# Antibody mutations against a *Psychroserpens* sorting-domain protein

The target was a T9SS type A sorting domain-containing protein from *Psychroserpens*, possibly a single domain of it. Its site comprised several strands and adjoining loops, contacted by the heavy-chain loops of an antibody Fv. All structures and outcomes below were computed, and none was tested experimentally.

Target sequence: MTYNGLINLLTLNSPRPIDTIEVFNMLGQRIIGVDSQNTIQNIDMSNVQSGAYIVMVSIGDQTKAIRVIKQ

Starting Fv: VH: QVQLQQSGAEVKKPGESLKISCKGSGYFFIAAFYGWVRQMPGKGLEWMGIIDGLDSDTRYSPSFQGQVTISADKSISTAYMQWSSLKASDTAMYYCARAIPTEPGYSSGLDGLLIDIWGQGTMVTVSS VL: DIQMTQSPSTLSASVGDRVTITCRASQSISNYLAWYQQKPGKAPKLLIYQASTLQSGVPSRFSGSESGTEFTLTISSLQPDDFATYYCQQYDSLPQTFGQGTKLEIK

Predicted structure:
């Protein structure tokens, strides 16, 4: 799985269709939740404050965490 | 409230082992990094090392490499530092500290990590 | 390793004074410089990061500046609460390093 953490757009690319994507801030609050059926999913980050975030990606029964820095 | 709570003061003898803890609360533990800083009595601050809260990637200051082990248990939001055999010269205050990146695009390295929150410190006294 | 040379080691001043503490890096660290305040028996507190950005909740009488590899912390009008030890720290590269500290004492 690959990703691109641009200023206003987070792009997730997976070899299998992504089930869900959740973005959490430093406080552990979920600020974005997206249901997907795509192998490539864009997440609009334009209204997200600068800082570090954890992106939880679920595919089947597996979940992977990715640290993303937003400008 | 964001805070780091360290384990209590320790009085030990040379040769004994010790593991001290640093529990993060009020924020998402795995979003940050955890540093350890030594302050010997009456002296300045010394950076000892850092661990990634997400994957436990760990780096040590050359001055402390091989002398302590830094670890974390993300399931309980806790970072640790341990000695296998304490020396009298290990007598000091030990701070844990939360470190965060401050600039976008600085996502893959351990450079550029700002210490923004400090634990209250754990005083370790080693005497015969 | 990057050496941080902080001066002066001790500074005596009166309430209301303008004080300046300097820190010099042995090589370029860009703006990855932080200032910390520490009072006896307490953990350090972040004052300034990125050389000149004031941390939330820190009084505006504190300011930071940089010129090349030289960094300054300025307190524009010293208050009783400001008597403490101040440390600079580079966080550009590992190992991170602190200056030796400046003890600010009441005259």
């Amino acid at each position: 799985m690959t990703y691109n953490g641009l200023i206003n757009l987070l792009t997730l690319n997976s070899p299998r269709p992504i089930d869900t994507i959740e973005v959490f801030n430093m406080l552990g609050q979920r600020i974005i939740g997206v249901d997907s059926q795509n192998t490539i999913q864009n997440i609009d980050m334009s209204n997200v404050q600068s800082g570090a975030y954890i992106v939880m990606v679920s595919i089947g029964d597996q979940t992977k965490a990715i640290r993303v820095i937003k400008q | 409230q964001v805070q780091l709570q360290q384990s209590g003061a320790e009085v030990k003898k040379p040769g004994e082992s010790l593991k001290i803890s640093c529990k993060g609360s009020g924020y998402f533990f795995i979003a940050a990094f955890y540093g350890w800083v030594r302050q010997m009595p009456g002296k300045g601050l010394e950076w000892m090392g850092i661990i990634d809260g997400l994957d436990s990637d760990t780096r040590y200051s050359p001055s402390f490499q091989g002398q302590v082990t830094i670890s974390a248990d993300k399931s309980i939001s806790t970072a640790y530092m341990q000695w296998s055999s304490l020396k009298a010269s290990d007598t000091a205050m030990y701070y844990c500290a939360r470190a965060i990146p401050t600039e976008p695009g600085y996502s893959s390295g351990l450079d550029g990590l700002l210490i923004d929150i400090w634990g209250q410190g754990t005083m370790v006294t080693v005497s015969s | 390793d990057i050496q941080m040379t902080q001066s002066p080691s001790t500074l005596s001043a009166s309430v209301g004074d303008r004080v300046t503490i300097t820190c010099r890096a042995s090589q370029s660290i860009s703006n990855y410089l932080a200032w910390y305040q520490q009072k006896p028996g307490k953990a350090p507190k972040l004052l300034i990061y990125q050389a000149s950005t004031l941390q939330s909740g820190v009084p505006s009488r504190f300011s930071g500046s940089e010129s090349g590899t030289e960094f300054t912390l300025t307190i524009s009008s010293l208050q009783p609460d400001d008597f403490a030890t101040y440390y600079c720290q580079q966080y550009d590269s590992l190992p991170q390093t602190f200056g030796q500290g400046t003890k600010l004492e009441i005259k």

Residues are numbered sequentially along each chain, without an antibody numbering scheme. Each mutant was compared with its parent, the best design up to that point.

## 1. Heavy-chain position 52

Mutating aspartate 52 to glutamine likely gave a poorer binder than the parent. In CDR-H2, the aspartate had formed a salt bridge with target Arg67. The mutant could not be placed confidently, plausibly because a neutral amide cannot replace that charge pairing.

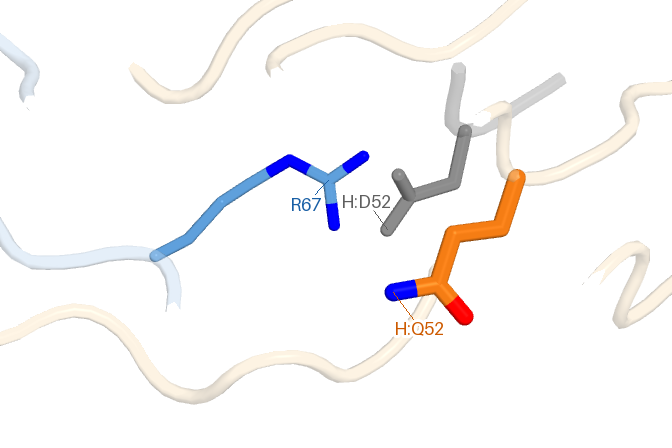
Heavy-chain aspartate 52 (gray) to glutamine (orange), with target Arg67 (blue). Throughout, dashed lines are the polar contacts of just the one model drawn; the text follows the consensus of the predictions, so the two can differ.

## 2. Heavy-chain position 53

Glycine 53 to tyrosine was expected to weaken binding. This CDR-H2 glycine had only grazed target Arg67, and the mutant found no reliable pose. A ring may have crowded the loop or restricted its backbone.

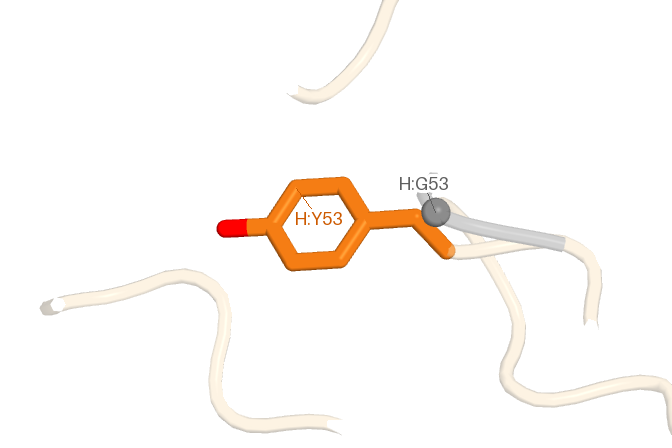
Glycine 53 to tyrosine, overlaid on the parent's pose, with no target residue near enough to draw.

## 3. Heavy-chain position 30

With isoleucine 30 to arginine, predicted binding worsened. The CDR-H1 isoleucine had packed against target Ile54 while its backbone hydrogen-bonded to target Arg67. The mutant's placement was uncertain; a positive charge probably suited neither neighbour.

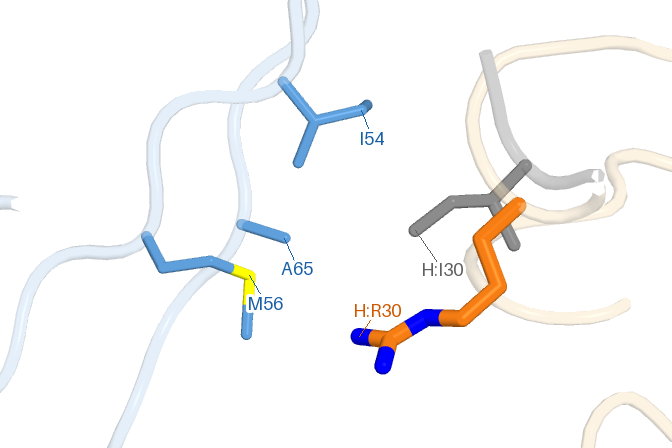
Isoleucine 30 to arginine, with target Ile54, Met56 and Ala65.

## 4. Heavy-chain position 27

Tyrosine 27 to glutamine likely made the antibody a poorer binder. The CDR-H1 tyrosine had brushed target Met26 and Leu27, and no dependable pose emerged without it. Its ring perhaps suited that nonpolar edge better than an amide.

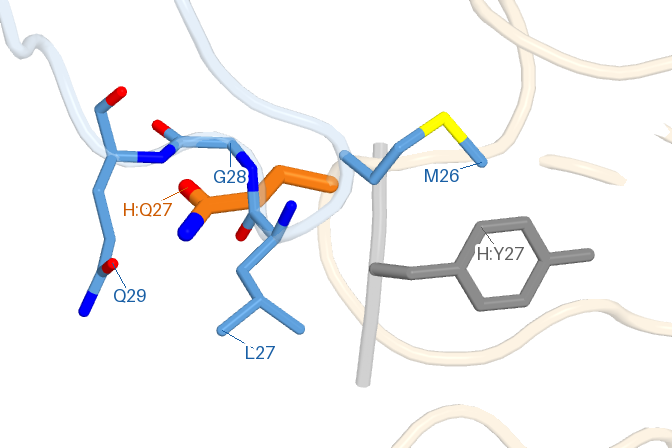
Tyrosine 27 to glutamine, overlaid on the parent's pose, with target Met26, Leu27, Gly28 and Gln29.

## 5. Heavy-chain position 33

Phenylalanine 33 to tryptophan was expected to impair binding. The CDR-H1 phenylalanine had lain against target Arg67, a favourable partner for aromatic rings. Tryptophan, though also aromatic, left the complex poorly defined, suggesting limited room.

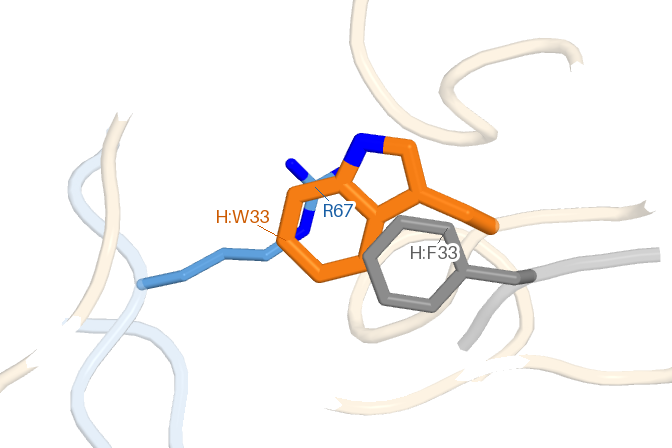
Phenylalanine 33 to tryptophan, with target Arg67.

## 6. Heavy-chain position 26

For glycine 26 to glutamate, modelled binding declined. The CDR-H1 glycine had scarcely reached target Leu27, which does little to explain why the mutant lacked a credible pose. The loop may have needed glycine's conformational freedom.

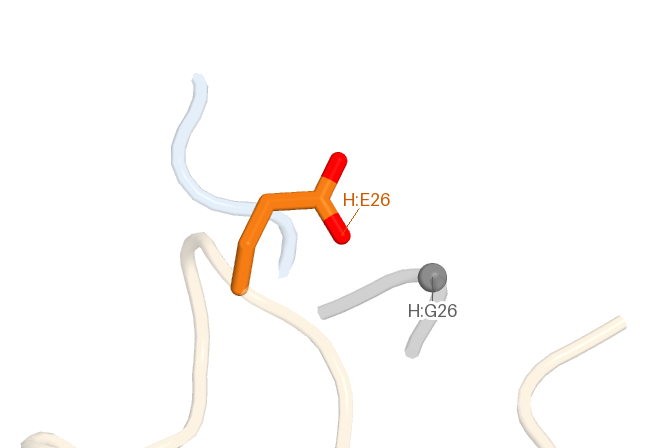
Glycine 26 to glutamate, overlaid on the parent's pose, with no target residue within drawing range.

## 7. Heavy-chain position 54

Leucine 54 to lysine likely yielded a weaker binder. The CDR-H2 leucine had rested on target Ala65 and Arg67. The mutant did not settle convincingly, possibly because lysine brought a like charge beside the arginine.

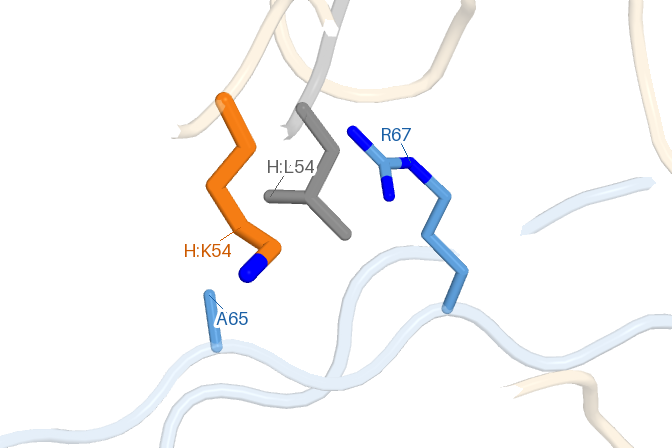
Leucine 54 to lysine, with target Ala65 and Arg67.

## 8. Heavy-chain position 28

Phenylalanine 28 to methionine was expected to improve binding greatly. This CDR-H1 methionine retained the packing against target Phe24, Gly28 and Ile54, and the backbone hydrogen bond with target Met26. It also packed against Met26, as heavy-chain Tyr27 now did. A flexible hydrophobic chain presumably seated the loop better than a rigid ring. This mutant became the parent.

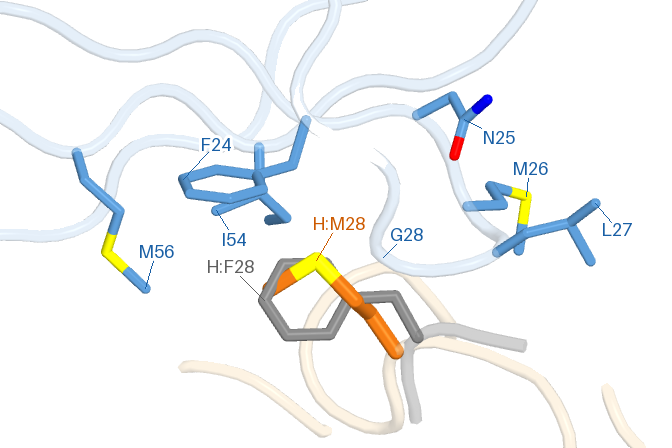
Phenylalanine 28 to methionine, with target residues including Phe24, Met26, Gly28 and Ile54.

## 9. Heavy-chain positions 27, 52 and 104

With tyrosine 27 to aspartate, aspartate 52 to asparagine and proline 104 to methionine together, predicted binding fell sharply. The original residues had supplied, respectively, packing on target Met26, the salt bridge to target Arg67 and CDR-H3 packing on target Gln71. No trustworthy pose remained, and this mutant alone could not apportion the loss.

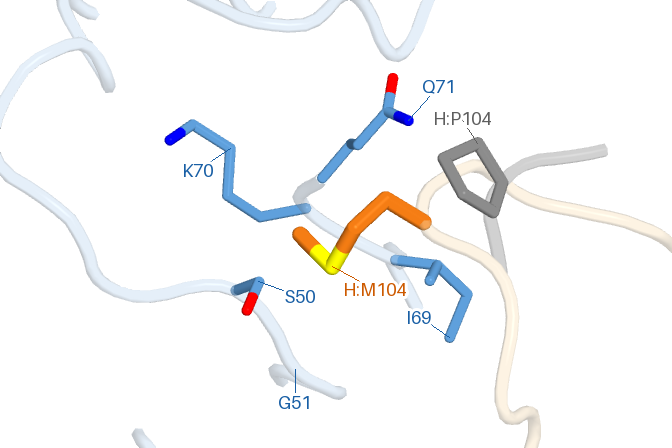
Proline 104 to methionine, overlaid on the parent's pose, with target residues including Ile69, Lys70 and Gln71.

## 10. Heavy-chain position 110

Leucine 110 to arginine likely produced a better binder. Neither residue at this CDR-H3 position touched the target consistently, so contacts did not explain the gain. The mutation was carried forward.

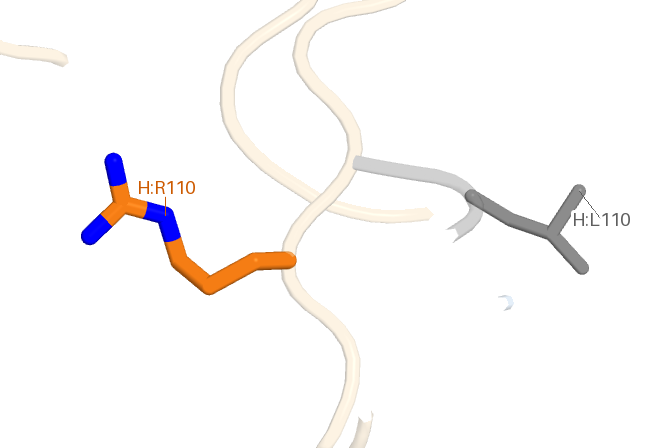
Leucine 110 to arginine, with the parent overlaid on the new pose and no target residue close enough to draw.

## 11. Heavy-chain positions 27, 102 and 106

Combining tyrosine 27 to tryptophan, threonine 102 to valine and tyrosine 106 to serine was expected to leave binding about unchanged. Tryptophan preserved the aromatic packing on target Met26. In CDR-H3, position 102 made no stable contact either way, and serine gave up only a faint touch on target Met1. The parent was retained.

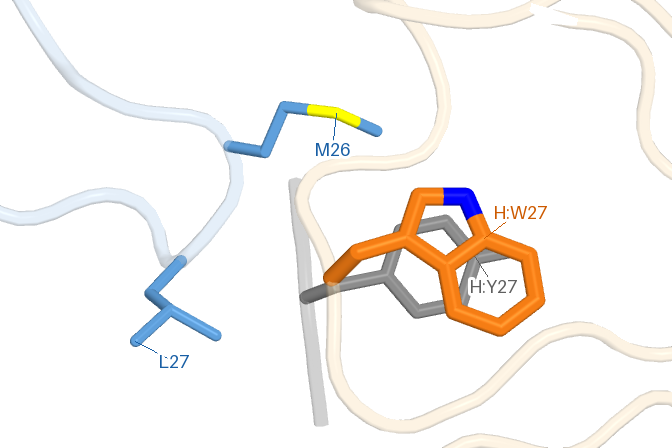
Tyrosine 27 to tryptophan, with target Met26 and Leu27.

## 12. Heavy-chain position 27

For tyrosine 27 to aspartate alone, computed binding became much worse. Packing on target Met26 dwindled to glancing contact with it and target Leu27. Together with the glutamine and tryptophan mutants, this suggested that the position needed a broad nonpolar face.

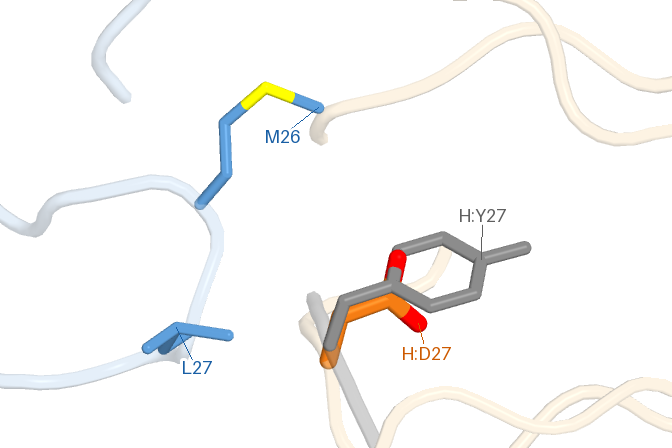
Tyrosine 27 to aspartate, with target Met26 and Leu27.

## 13. Heavy-chain positions 27, 31 and 106

Tyrosine 27 to tryptophan, alanine 31 to valine and tyrosine 106 to methionine together likely gave a better binder. Tryptophan stayed on target Met26. In CDR-H1, valine kept alanine's packing on target Met26 and Ile54 and its backbone hydrogen bond to Arg67, while also reaching target Ala52. Methionine packed on target Met1, Thr2, Ile66 and Val68, and heavy-chain Pro101 gained contact with target Arg67.

Fuller hydrophobic packing may have helped, although no mutation was isolated. All three entered the new parent.

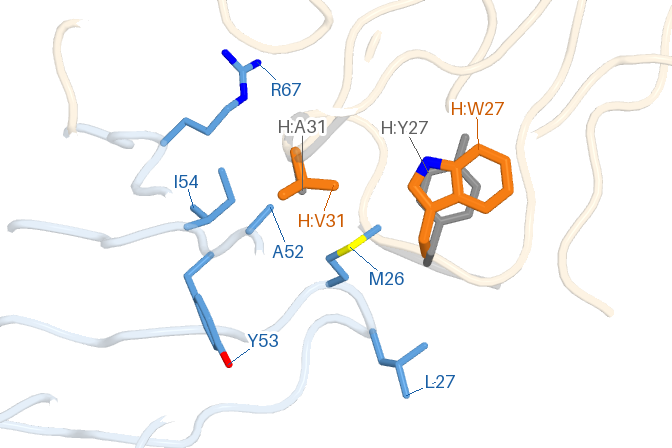
Alanine 31 to valine and tyrosine 27 to tryptophan, with target residues including Met26, Ala52, Ile54 and Arg67.

## 14. Heavy-chain position 106

Methionine 106 to serine was expected to leave binding much as it was. Yet the methionine's packing on target Met1, Thr2, Ile66 and Val68 disappeared, as did a backbone hydrogen bond between heavy-chain Gly105 and target Ile69. These contacts apparently contributed little, pointing tentatively to heavy-chain Val31 as the source of the preceding gain. The parent kept its methionine.

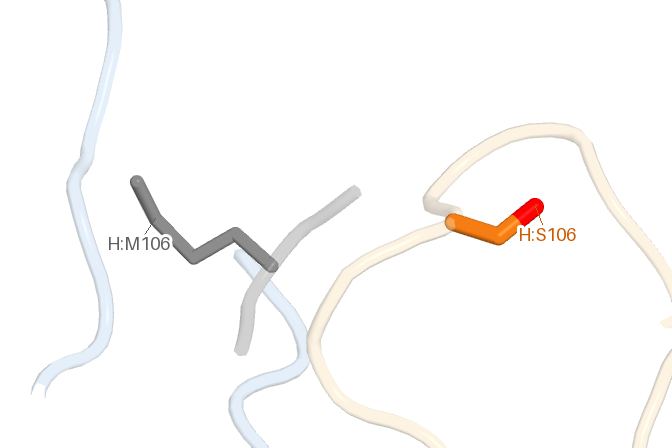
Methionine 106 to serine, with the parent overlaid on the new pose and no target residue near enough to show.

## 15. Heavy-chain positions 53, 98 and 105

With glycine 53 to threonine, arginine 98 to glutamine and glycine 105 to leucine, predicted binding deteriorated severely. Positions 53 and 98 had only skimmed target Arg67 and Met26, respectively, whereas Gly105 in CDR-H3 had hydrogen-bonded to the target Ile69 backbone. The mutant's pose was unresolved. Replacing glycines may have strained the loops, but individual effects could not be separated.

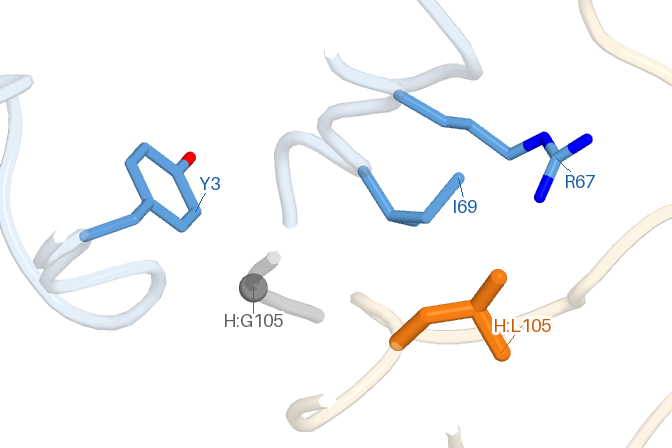
Glycine 105 to leucine, overlaid on the parent's pose, with target Tyr3, Arg67 and Ile69.

## What the predictions favoured

The best design was mutant 13, carrying heavy-chain Trp27, Met28, Val31, Met106 and Arg110 with an unchanged light chain. It was predicted to bind far better than the starting Fv, with moderate confidence in the interface.

Final Fv: VH: QVQLQQSGAEVKKPGESLKISCKGSGWMFIVAFYGWVRQMPGKGLEWMGIIDGLDSDTRYSPSFQGQVTISADKSISTAYMQWSSLKASDTAMYYCARAIPTEPGMSSGRDGLLIDIWGQGTMVTVSS VL: DIQMTQSPSTLSASVGDRVTITCRASQSISNYLAWYQQKPGKAPKLLIYQASTLQSGVPSRFSGSESGTEFTLTISSLQPDDFATYYCQQYDSLPQTFGQGTKLEIK

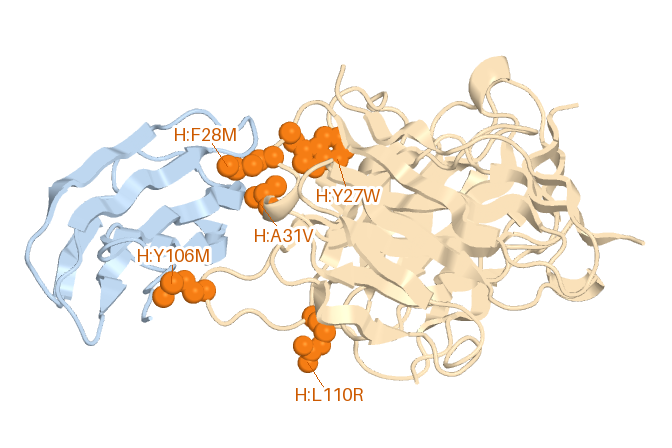
The final complex, with the target pale blue, the binder pale orange and the mutated side chains as orange spheres.

The predictions favoured hydrophobic cover for target Phe24, Met26, Ala52 and Ile54, supplied by a heavy-chain aromatic at 27, flexible methionine at 28, isoleucine at 30 and probably valine at 31. Around target Arg67, they favoured heavy-chain Asp52 for the salt bridge, Phe33 and Leu54 for packing, and backbone hydrogen bonds from positions 30 and 31. Heavy-chain Arg110 helped without evident contact, while position 106 tolerated serine.

The heavy-chain changes to avoid were polar or acidic replacements at 27, positive charge at 30 or 54, a larger ring at 33, loss of the acid at 52, and bulky replacements for glycines 26 and 53.